Antibody edits against a Streptomyces sigma-70 region 4 domain protein

The target is the RNA polymerase sigma-70 region 4 domain-containing protein of Streptomyces carminius, possibly just one domain of it: MPAAYAAFCAPRRDVYTRYVAVRLGCRQLGEELAQAALGDLAMVWSEALQSASPAALAWNLLRSRIAARSSCSRGKGLHRVLPADQADALTLRYRVGVPLGQAADLLGISDREMAALVRTALRGLTDPACIS

The starting antibody Fv, numbered sequentially along each chain: VH: QVQLVQSGAEVKKPGSSVKVSCKASGGTLRNSIISWVRQAPGQGLEWMGGITVTKGTANYAQKFQGRVTITADESTSTAYMELSSLRSEDTAVYYCARSSAFIPPGLFYVWGKGTTVTVSS VL: QSVLTQPPSVSAAPGQKVTISCSGSSSNIGASIVSWYQQLPGTAPKLLIYDNSIRSSGIPDRFSGSKSGTSATLGITGLQTGDEADYYCGTVDKSNGPGYVFGGGTKLTVL

The two are predicted to dock like this:
């Protein structure tokens, strides 16, 4: 595989694993699905480099692997009560515990966009209509 | 808006127990942590513990471990804090506060008005 | 003796600005998000700032928060007499298992 692909994957493998483990409550799935998503990325690496954001594309591949495991991804925690992007932002920031800048890089968005997403997500958690 | 309605003031003798209630009005306690925070006269806020309502799992500050019991009844949307072996130093206002079970504690976005407990002989 | 240290009091005239410090350790402020609470006289506390710097709904932008290392700061500009209150920082403290702690509180007087 190209050196650029390896350099892209190396800093992401651990945090993808931790995100999946936290989201699904299953450490073993964390390793399995993170590896699978990065393997999917390998198959489309040329398209990813031509895309607006290889990071966003890789993240969507991870979401697809989680969705395919529907019995584990069903309605747990934040993803049951918030839109997926908001739930991901809070999961990365507060459950995985990564800094705002790293969370933004993982989602393929700017720091400003990430801060707004976190703010909107937290407001959503205090809305009575959202939490019932 | 969800409101937290607390039980009324209590006067207790040393050595007795008190149980304070905290009822959600206009919503449910589902997906909530209910924390208990006390404040002695002229003093600051002191976290006593909290309960993750749906799981029924309570955590306690080390200072209160063994004397405090926090419970919740999801069907009545009510949380309870019971403090035993009361002393005069337990004279305080006791608040309940609500946060989300989905993130770490510290976003206490709703507070009860407090319950005054006076311990005197 | 609070785990989080705040000055006991601060004061300033209307229209002025103040800062309120909150000093902790690597087991609390250094590892966890900081919130700030306002307690007006005779009332329950209310959430002012969370996640170090995010204002709660309805809080004007003259209230600000920041965190650096093991310390956090609440800033208030354009002081009004209605800001006279007790202010508390709070965070998760991990030194004795997960639990929450408040600072000792700071009484703000507007002269």
């Amino acid at each position: 595989m190209p050196a650029a692909y390896a350099a892209f994957c190396a800093p992401r493998r651990d945090v993808y694993t931790r995100y999946v483990a936290v989201r699904l409550g299953c450490r073993q799935l964390g390793e399995e699905l993170a590896q699978a998503a990065l393997g999917d990325l390998a198959m489309v690496w040329s398209e990813a480099l031509q895309s607006a954001s290889p990071a966003a594309l890789a993240w969507n591949l991870l979401r697809s692997r989680i969705a395919a495991r529907s019995s584990c991804s069903r309605g747990k925690g934040l993803h049951r009560v918030l839109p997926a992007d908001q739930a991901d932002a809070l999961t990365l920031r507060y459950r995985v515990g990564v800094p705002l800048g790293q969370a933004a890089d993982l989602l393929g968005i700017s720091d400003r966009e990430m801060a707004a997403l976190v703010r909107t997500a937290l407001r959503g958690l205090t809305d009575p209509a959202c939490i019932s | 808006q969800v409101q937290l309605v607390q039980s009324g003031a209590e006067v207790k003798k040393p050595g007795s127990s008190v149980k304070v209630s905290c009822k959600a009005s206009g919503g449910t306690l589902r997906n909530s942590i209910i924390s208990w925070v006390r404040q002695a006269p002229g003093q600051g806020l002191e976290w006593m513990g909290g309960i993750t309502v749906t799981k029924g799992t309570a955590n306690y500050a080390q200072k209160f471990q063994g004397r405090v019991t926090i419970t919740a009844d999801e069907s009545t949307s009510t949380a309870y804090m019971e403090l035993s072996s009361l002393r005069s130093e337990d004279t305080a206002v006791y608040y309940c506060a609500r946060s989300s079970a989905f993130i770490p504690p510290g976003l206490f976005y709703v507070w009860g008005k407090g319950t005054t407990v006076t311990v005197s002989s | 003796q609070s785990v989080l240290t705040q000055p006991p009091s601060v004061s300033a005239a209307p229209g002025q600005k103040v800062t309120i410090s909150c000093s902790g350790s690597s087991s609390n402020i250094g590892a966890s998000i900081v919130s700030w609470y306002q307690q007006l006289p005779g009332t329950a506390p209310k959430l002012l700032i969370y996640d170090n710097s995010i204002r709660s709904s309805g809080i004007p932008d003259r209230f600000s928060g920041s965190k650096s290392g093991t310390s956090a700061t609440l800033g208030i500009t354009g002081l009004q007499t209605g800001d006279e209150a007790d202010y508390y920082c709070g965070t998760v403290d991990k030194s004795n298992g997960p639990g929450y702690v408040f600072g000792g509180g700071t009484k703000l007087t507007v002269l």

Every structure and effect reported here comes from a computed prediction of the interface, with nothing measured.

1. What do heavy-chain P104V + light-chain D51M, in CDR-H3 and CDR-L2, do to the starting design? Result: the mutant ranks far worse. Originally both residues lie against target Y94, and D51 also hydrogen bonds to it and forms a salt bridge with target R93. Methionine cannot supply that charge, and valine lacks proline's backbone constraint. The model finds no reliable placement for the mutant, and either edit could be responsible.

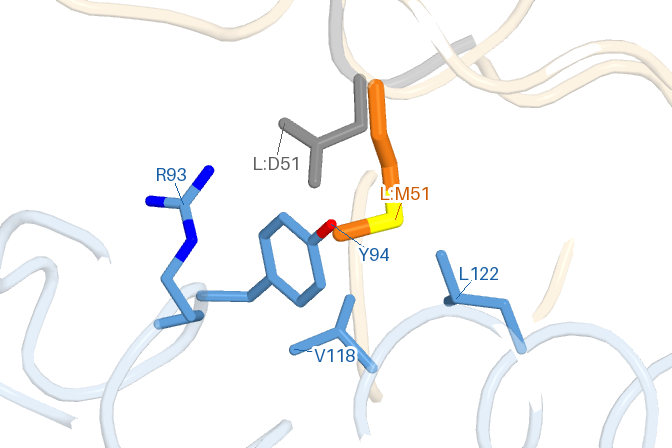
Light-chain D51M overlaid on the earlier pose near target R93 and Y94, with the old side chain gray, the new one orange and target residues blue. Here and below, any dashes link polar atoms that lie close in one sampled model; some don't hold up in repeat predictions, and the text doesn't count them.

2. How does the framework edit light-chain Y50W fare? Result: predicted binding is stronger, and this mutant becomes the running best. Tyrosine rests against target L122. Tryptophan keeps that contact and also reaches target Y94, with both packing and a hydrogen bond, so its larger ring probably helps by spanning the two. Elsewhere, heavy-chain T28 gains a hydrogen bond to the backbone of target I131.

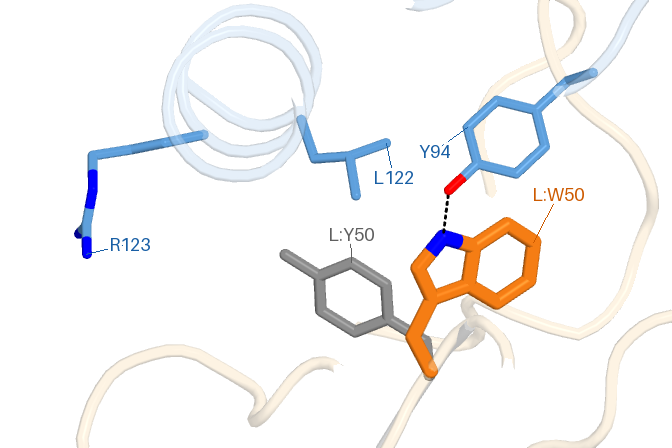
Light-chain Y50W with target Y94, L122 and R123.

3. What comes of heavy-chain T28N + F102H, in CDR-H1 and CDR-H3? Result: the mutant ranks worse than the running best. N28 loses threonine's hydrogen bond and only grazes target I131 and S132. H102 keeps phenylalanine's contacts with target G77 and L78, and its backbone gains a hydrogen bond to target R95. The cost may lie in the lost bond or in putting a more polar ring against leucine.

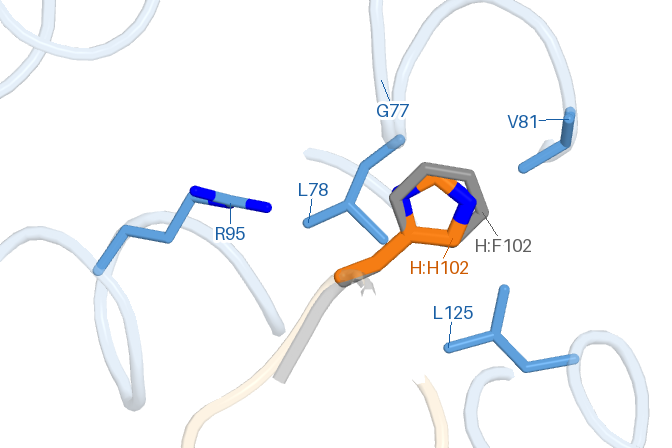
Heavy-chain F102H with target G77, L78, V81 and R95.

4. Does light-chain S57L, in CDR-L2, make a difference? Result: the ranking is about the same, and the edit is not kept. Serine hydrogen bonds to target R123, whereas leucine lies against it. Arginine offers both a polar tip and a nonpolar stem, so the exchange may be roughly even. The contacts of heavy-chain T28 with target I131 and light-chain I33 with target Y94 also disappear, at no evident net cost.

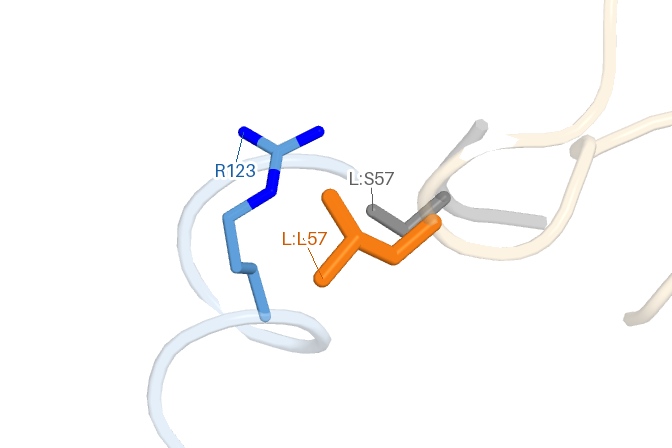
Light-chain S57L with target R123.

5. What happens with heavy-chain G27W + L107F, in CDR-H1 and CDR-H3? Result: the mutant is far more likely to bind, by the model, and both edits join the running best. G27 has no lasting contact, but W27 settles against target P128. L107 only brushes target L122, while F107 packs against both L122 and T126. Each ring plausibly covers surface that the smaller residue leaves open, though their shares cannot be separated. The gain comes despite losing the same heavy-chain T28 and light-chain I33 contacts as in mutant 4.

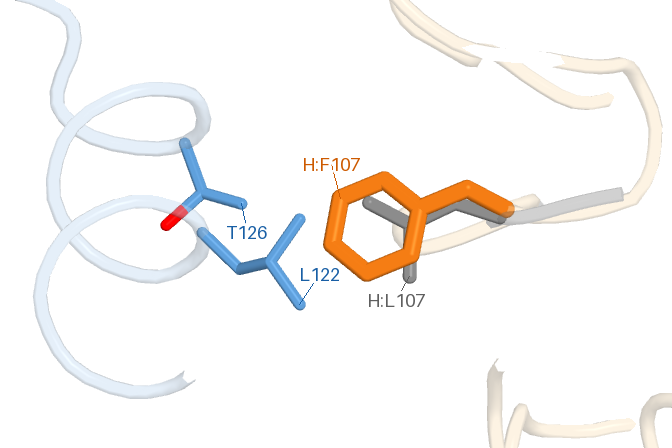
Heavy-chain L107F with target L122 and T126.

6. What does the charge reversal light-chain D51R do? Result: predicted binding is far weaker, and no dependable pose emerges. Aspartate pairs with target R93 and hydrogen bonds to target Y94. Arginine would bring a long, positive side chain up to the positive R93. This single edit shows that the position matters, probably through both charge and fit.

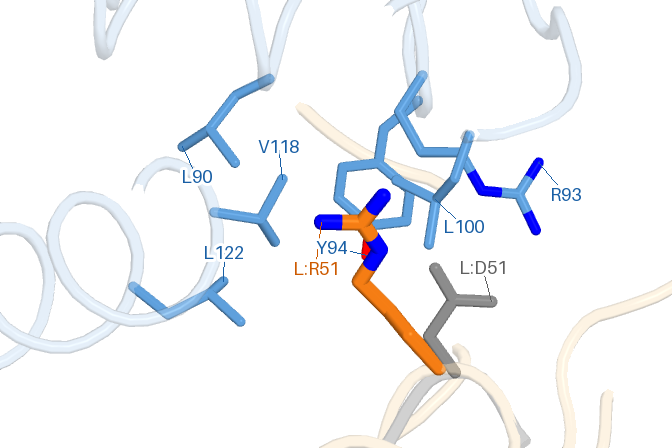
Light-chain D51R overlaid on the earlier pose near target R93, Y94 and L100.

7. How does the design respond to heavy-chain S100G in CDR-H3? Result: it ranks far worse, and the model cannot place it with confidence. Serine makes only a glancing contact with target L125, so the contacts do not explain the loss. One possibility is that flexible glycine loosens a loop that carries much of the interface.

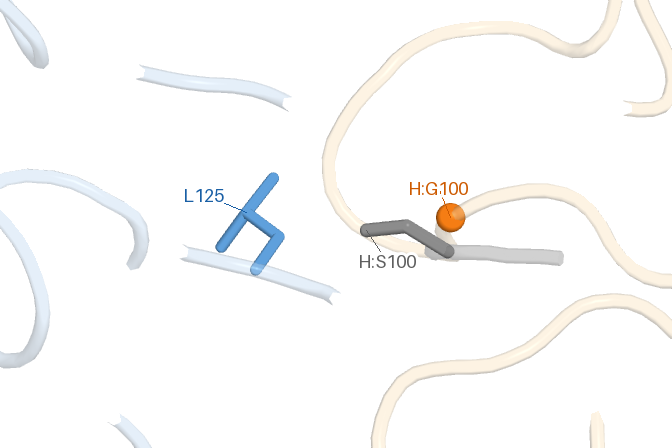
Heavy-chain S100G with target L125.

8. What about heavy-chain S100E + light-chain D51Y? Result: by the model, the mutant is far less likely to bind, and its pose is uncertain. Glutamate would put a charge where serine skims the nonpolar target L125. Tyrosine gives up the salt bridge to target R93 and adds bulk beside target Y94. Both positions have already proved sensitive alone, so either edit might suffice.

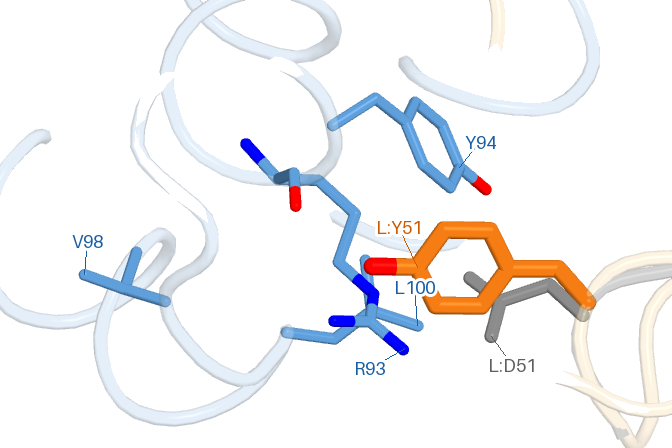
Light-chain D51Y overlaid on the earlier pose near target R93, Y94, V98 and L100.

9. What follows from heavy-chain I103P in CDR-H3? Result: the ranking is far worse, with no trustworthy pose. Isoleucine sits against target Y94 and L125. Proline is also nonpolar, but it removes a backbone NH and would be the third proline in a row, which may force the loop into an unsuitable shape.

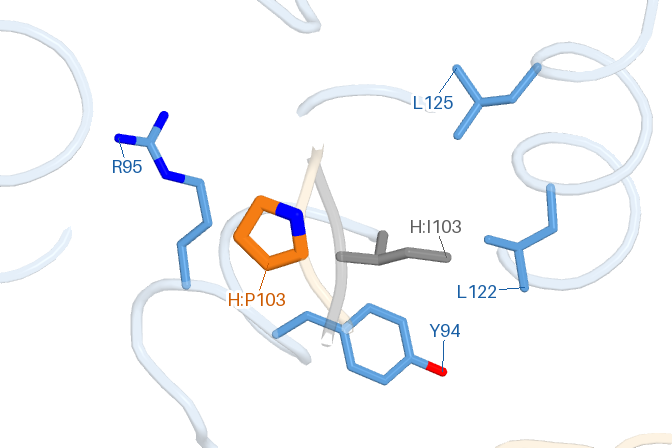
Heavy-chain I103P with target Y94, L122 and L125.

10. How do heavy-chain N31H + light-chain I54D, in CDR-H1 and CDR-L2, compare with the running best? Result: predicted binding is far weaker. Where N31 hardly reaches target I131, H31 packs against it and hydrogen bonds to target R80. D54 keeps isoleucine's contact with target R119 and adds a salt bridge, and light-chain I33 regains target Y94. However, light-chain W50 loses both its packing and its hydrogen bond with Y94, and heavy-chain F107 loses target T126. The new polar contacts seem not to repay these losses at the center.

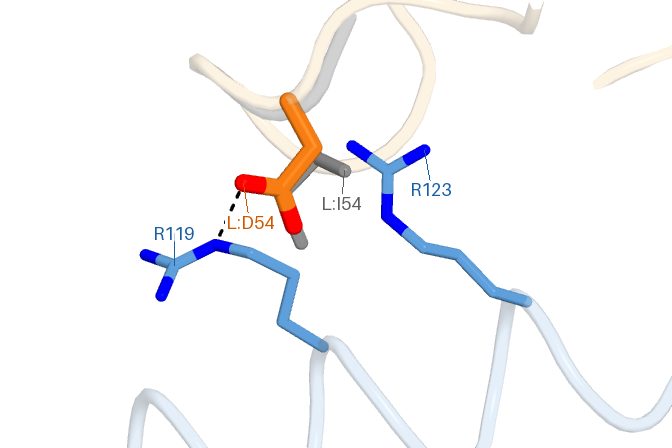
Light-chain I54D near target R119 and R123, with the earlier binder overlaid on the new pose.

11. What is the effect of heavy-chain F102M + light-chain D51N? Result: the mutant ranks far worse and has no reliable pose. Methionine replaces the flat ring against target G77 and L78 with a flexible chain. Asparagine keeps roughly aspartate's size and can still hydrogen bond, but has no charge for target R93. This fits a need for the salt bridge, although the methionine could also be responsible.

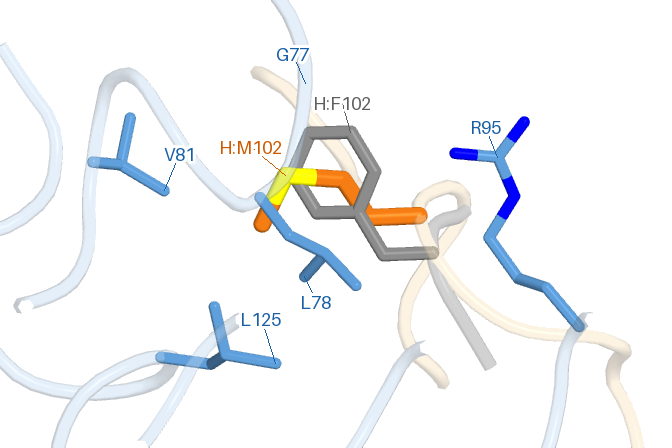
Heavy-chain F102M with target G77, L78, V81 and L125.

12. What if heavy-chain W27G + light-chain W50Y restore two starting residues? Result: the mutant is far less likely to bind, by the model. G27 leaves target P128, and Y50 holds target L122 but no longer reaches Y94. Heavy-chain F102 gains target L125, while three other contacts go: heavy-chain V2 with target P128, heavy-chain F107 with target T126, and light-chain I54 with target R119. F107 alone cannot sustain the earlier gains, and the tryptophans may help seat the rest of the interface.

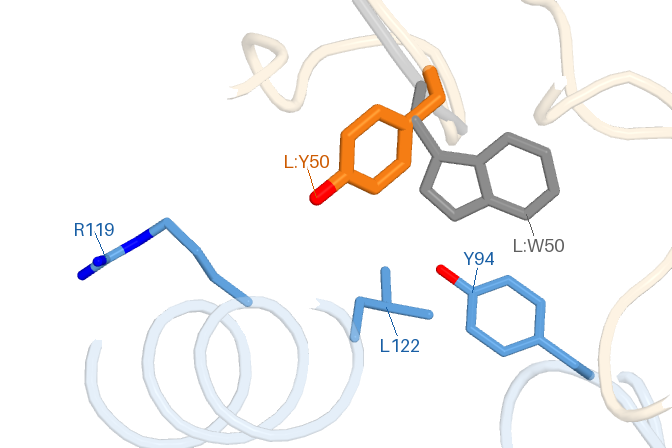
Light-chain W50Y with target Y94, R119 and L122.

13. How does heavy-chain P104K fare? Result: predicted binding is far weaker, and the model settles on no clear pose. Proline lies against the ring of target Y94 and stiffens CDR-H3. Lysine is long, flexible and charged. Since the mutant carrying valine here also fares poorly, proline's particular shape may be what counts, though only lysine is tested alone.

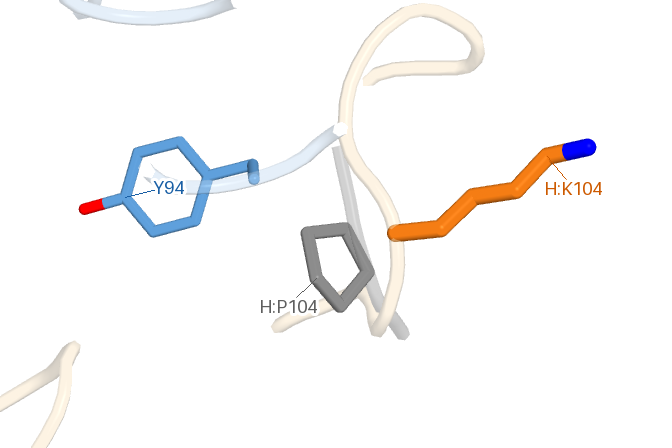
Heavy-chain P104K with target Y94.

14. What does light-chain I33Q do in CDR-L1? Result: it ranks far worse than the running best. Isoleucine only skirts target R93 and Y94, whereas glutamine packs against Y94, and heavy-chain N31 gains a hydrogen bond to the backbone of target I131. But light-chain W50 loses its hydrogen bond to Y94, and heavy-chain F107 loses both target L122 and T126. The polar newcomer seems to shift the fit at the expense of more valuable contacts.

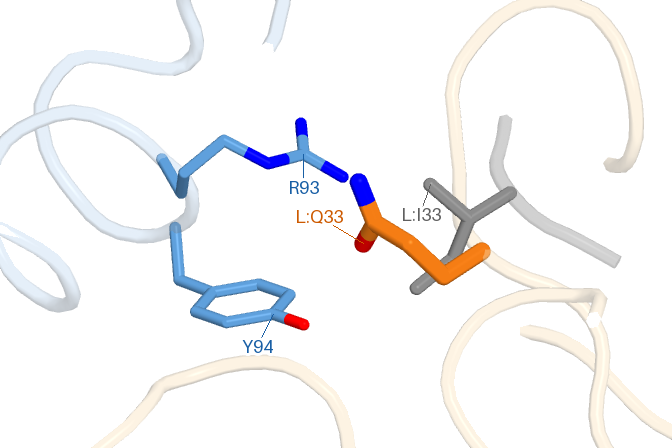
Light-chain I33Q with target R93 and Y94.

15. What comes of heavy-chain F102W + I103Y? Result: by the model, binding is far less likely, and no pose is convincing. F102 normally meets target G77 and L78, and I103 meets target Y94 and L125. Enlarging both neighbors may overfill this space, but neither edit can be singled out.

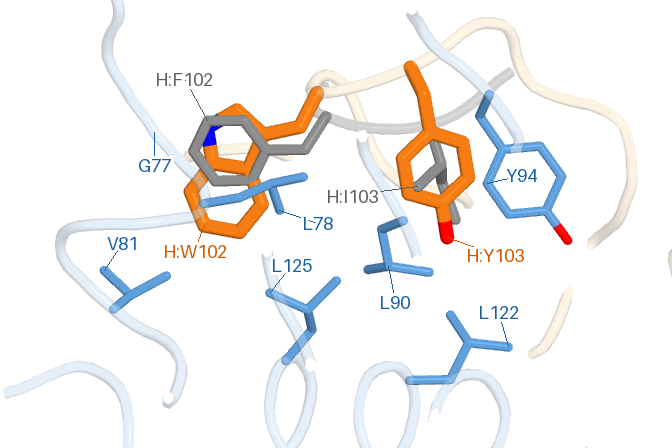
Heavy-chain F102W + I103Y with target G77, L78, Y94 and L125.

16. And heavy-chain F102R + light-chain N52D, the latter in CDR-L2? Result: the mutant ranks far worse, without a dependable pose. N52 is only just in reach of target R93, and aspartate might complement that charge. Arginine, however, replaces the ring on target G77 and L78 with a positive group near target K76 and R80. That is a plausible cause, but the edits are not tested separately.

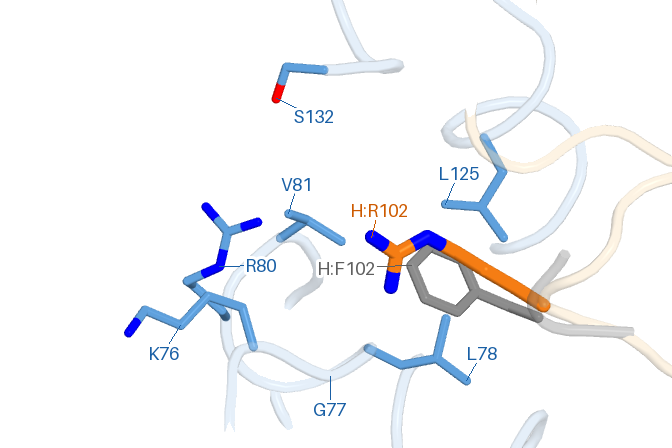
Heavy-chain F102R with target K76, G77, L78 and R80.

17. What do heavy-chain I103V + light-chain S56H, in CDR-H3 and CDR-L2, bring? Result: predicted binding is stronger, and both edits enter the running best. V103 only brushes target Y94, L122 and L125, where isoleucine packs against Y94 and L125, and heavy-chain F102 now reaches L125. Valine keeps the branched, nonpolar character and may leave that ring more room. Neither serine nor histidine at light-chain 56 holds a steady target contact, so the contacts cannot tell whether that edit contributes.

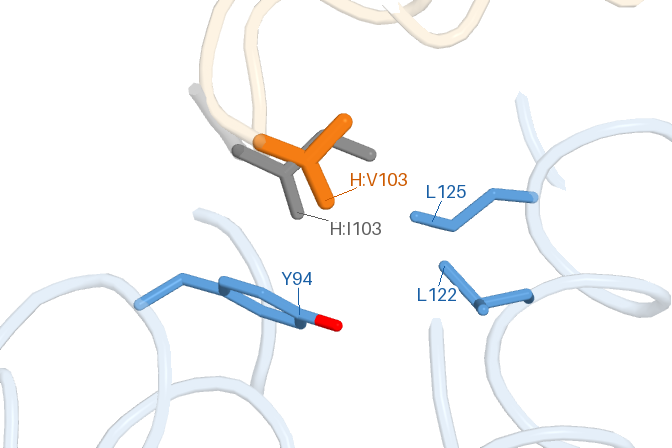
Heavy-chain I103V with target Y94, L122 and L125.

The best design overall is mutant 17, carrying heavy-chain G27W + I103V + L107F and light-chain Y50W + S56H. It ranks far better than the start, and its interface is predicted with confidence.

Its sequence: VH: QVQLVQSGAEVKKPGSSVKVSCKASGWTLRNSIISWVRQAPGQGLEWMGGITVTKGTANYAQKFQGRVTITADESTSTAYMELSSLRSEDTAVYYCARSSAFVPPGFFYVWGKGTTVTVSS VL: QSVLTQPPSVSAAPGQKVTISCSGSSSNIGASIVSWYQQLPGTAPKLLIWDNSIRHSGIPDRFSGSKSGTSATLGITGLQTGDEADYYCGTVDKSNGPGYVFGGGTKLTVL

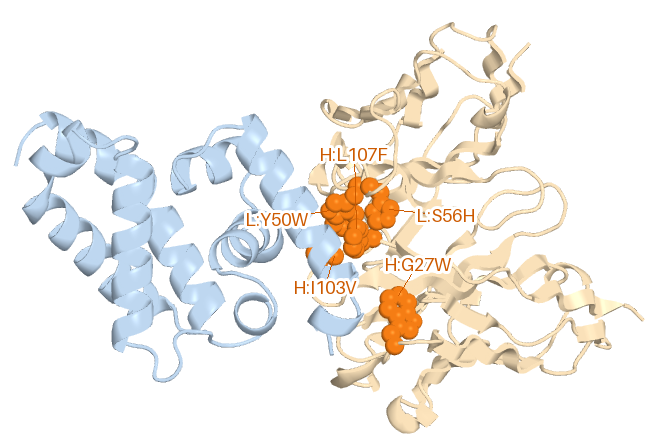
The whole final complex, with the target pale blue, the binder pale orange and side chains that differ from the start as orange spheres.

What does this target want from a binder? The predictions favor a firm hold on target R93 and Y94: aspartate at light-chain 51 for the salt bridge and hydrogen bond, tryptophan at light-chain 50 spanning target Y94 and L122, and proline at heavy-chain 104 against Y94.

Around that center, they favor rings on the target's largely nonpolar helical surface. Heavy-chain F107 covers target L122 and T126, with heavy-chain Y109 also on T126. Heavy-chain W27 joins V2 on target P128, and heavy-chain F102 covers target G77, L78 and L125. A modest branched side chain suits heavy-chain 103, with serine kept at heavy-chain 100 and isoleucine at light-chain 33. Light-chain 57 accepts either serine or leucine.

The predictions argue against replacing light-chain D51, and against glycine, added proline, charge or paired bulky residues at the positions tried from heavy-chain 100 to 104, though several of these edits appear only in combination. They also discourage extra polar contacts at the rim when these come with a weaker hold on target Y94, L122 or T126.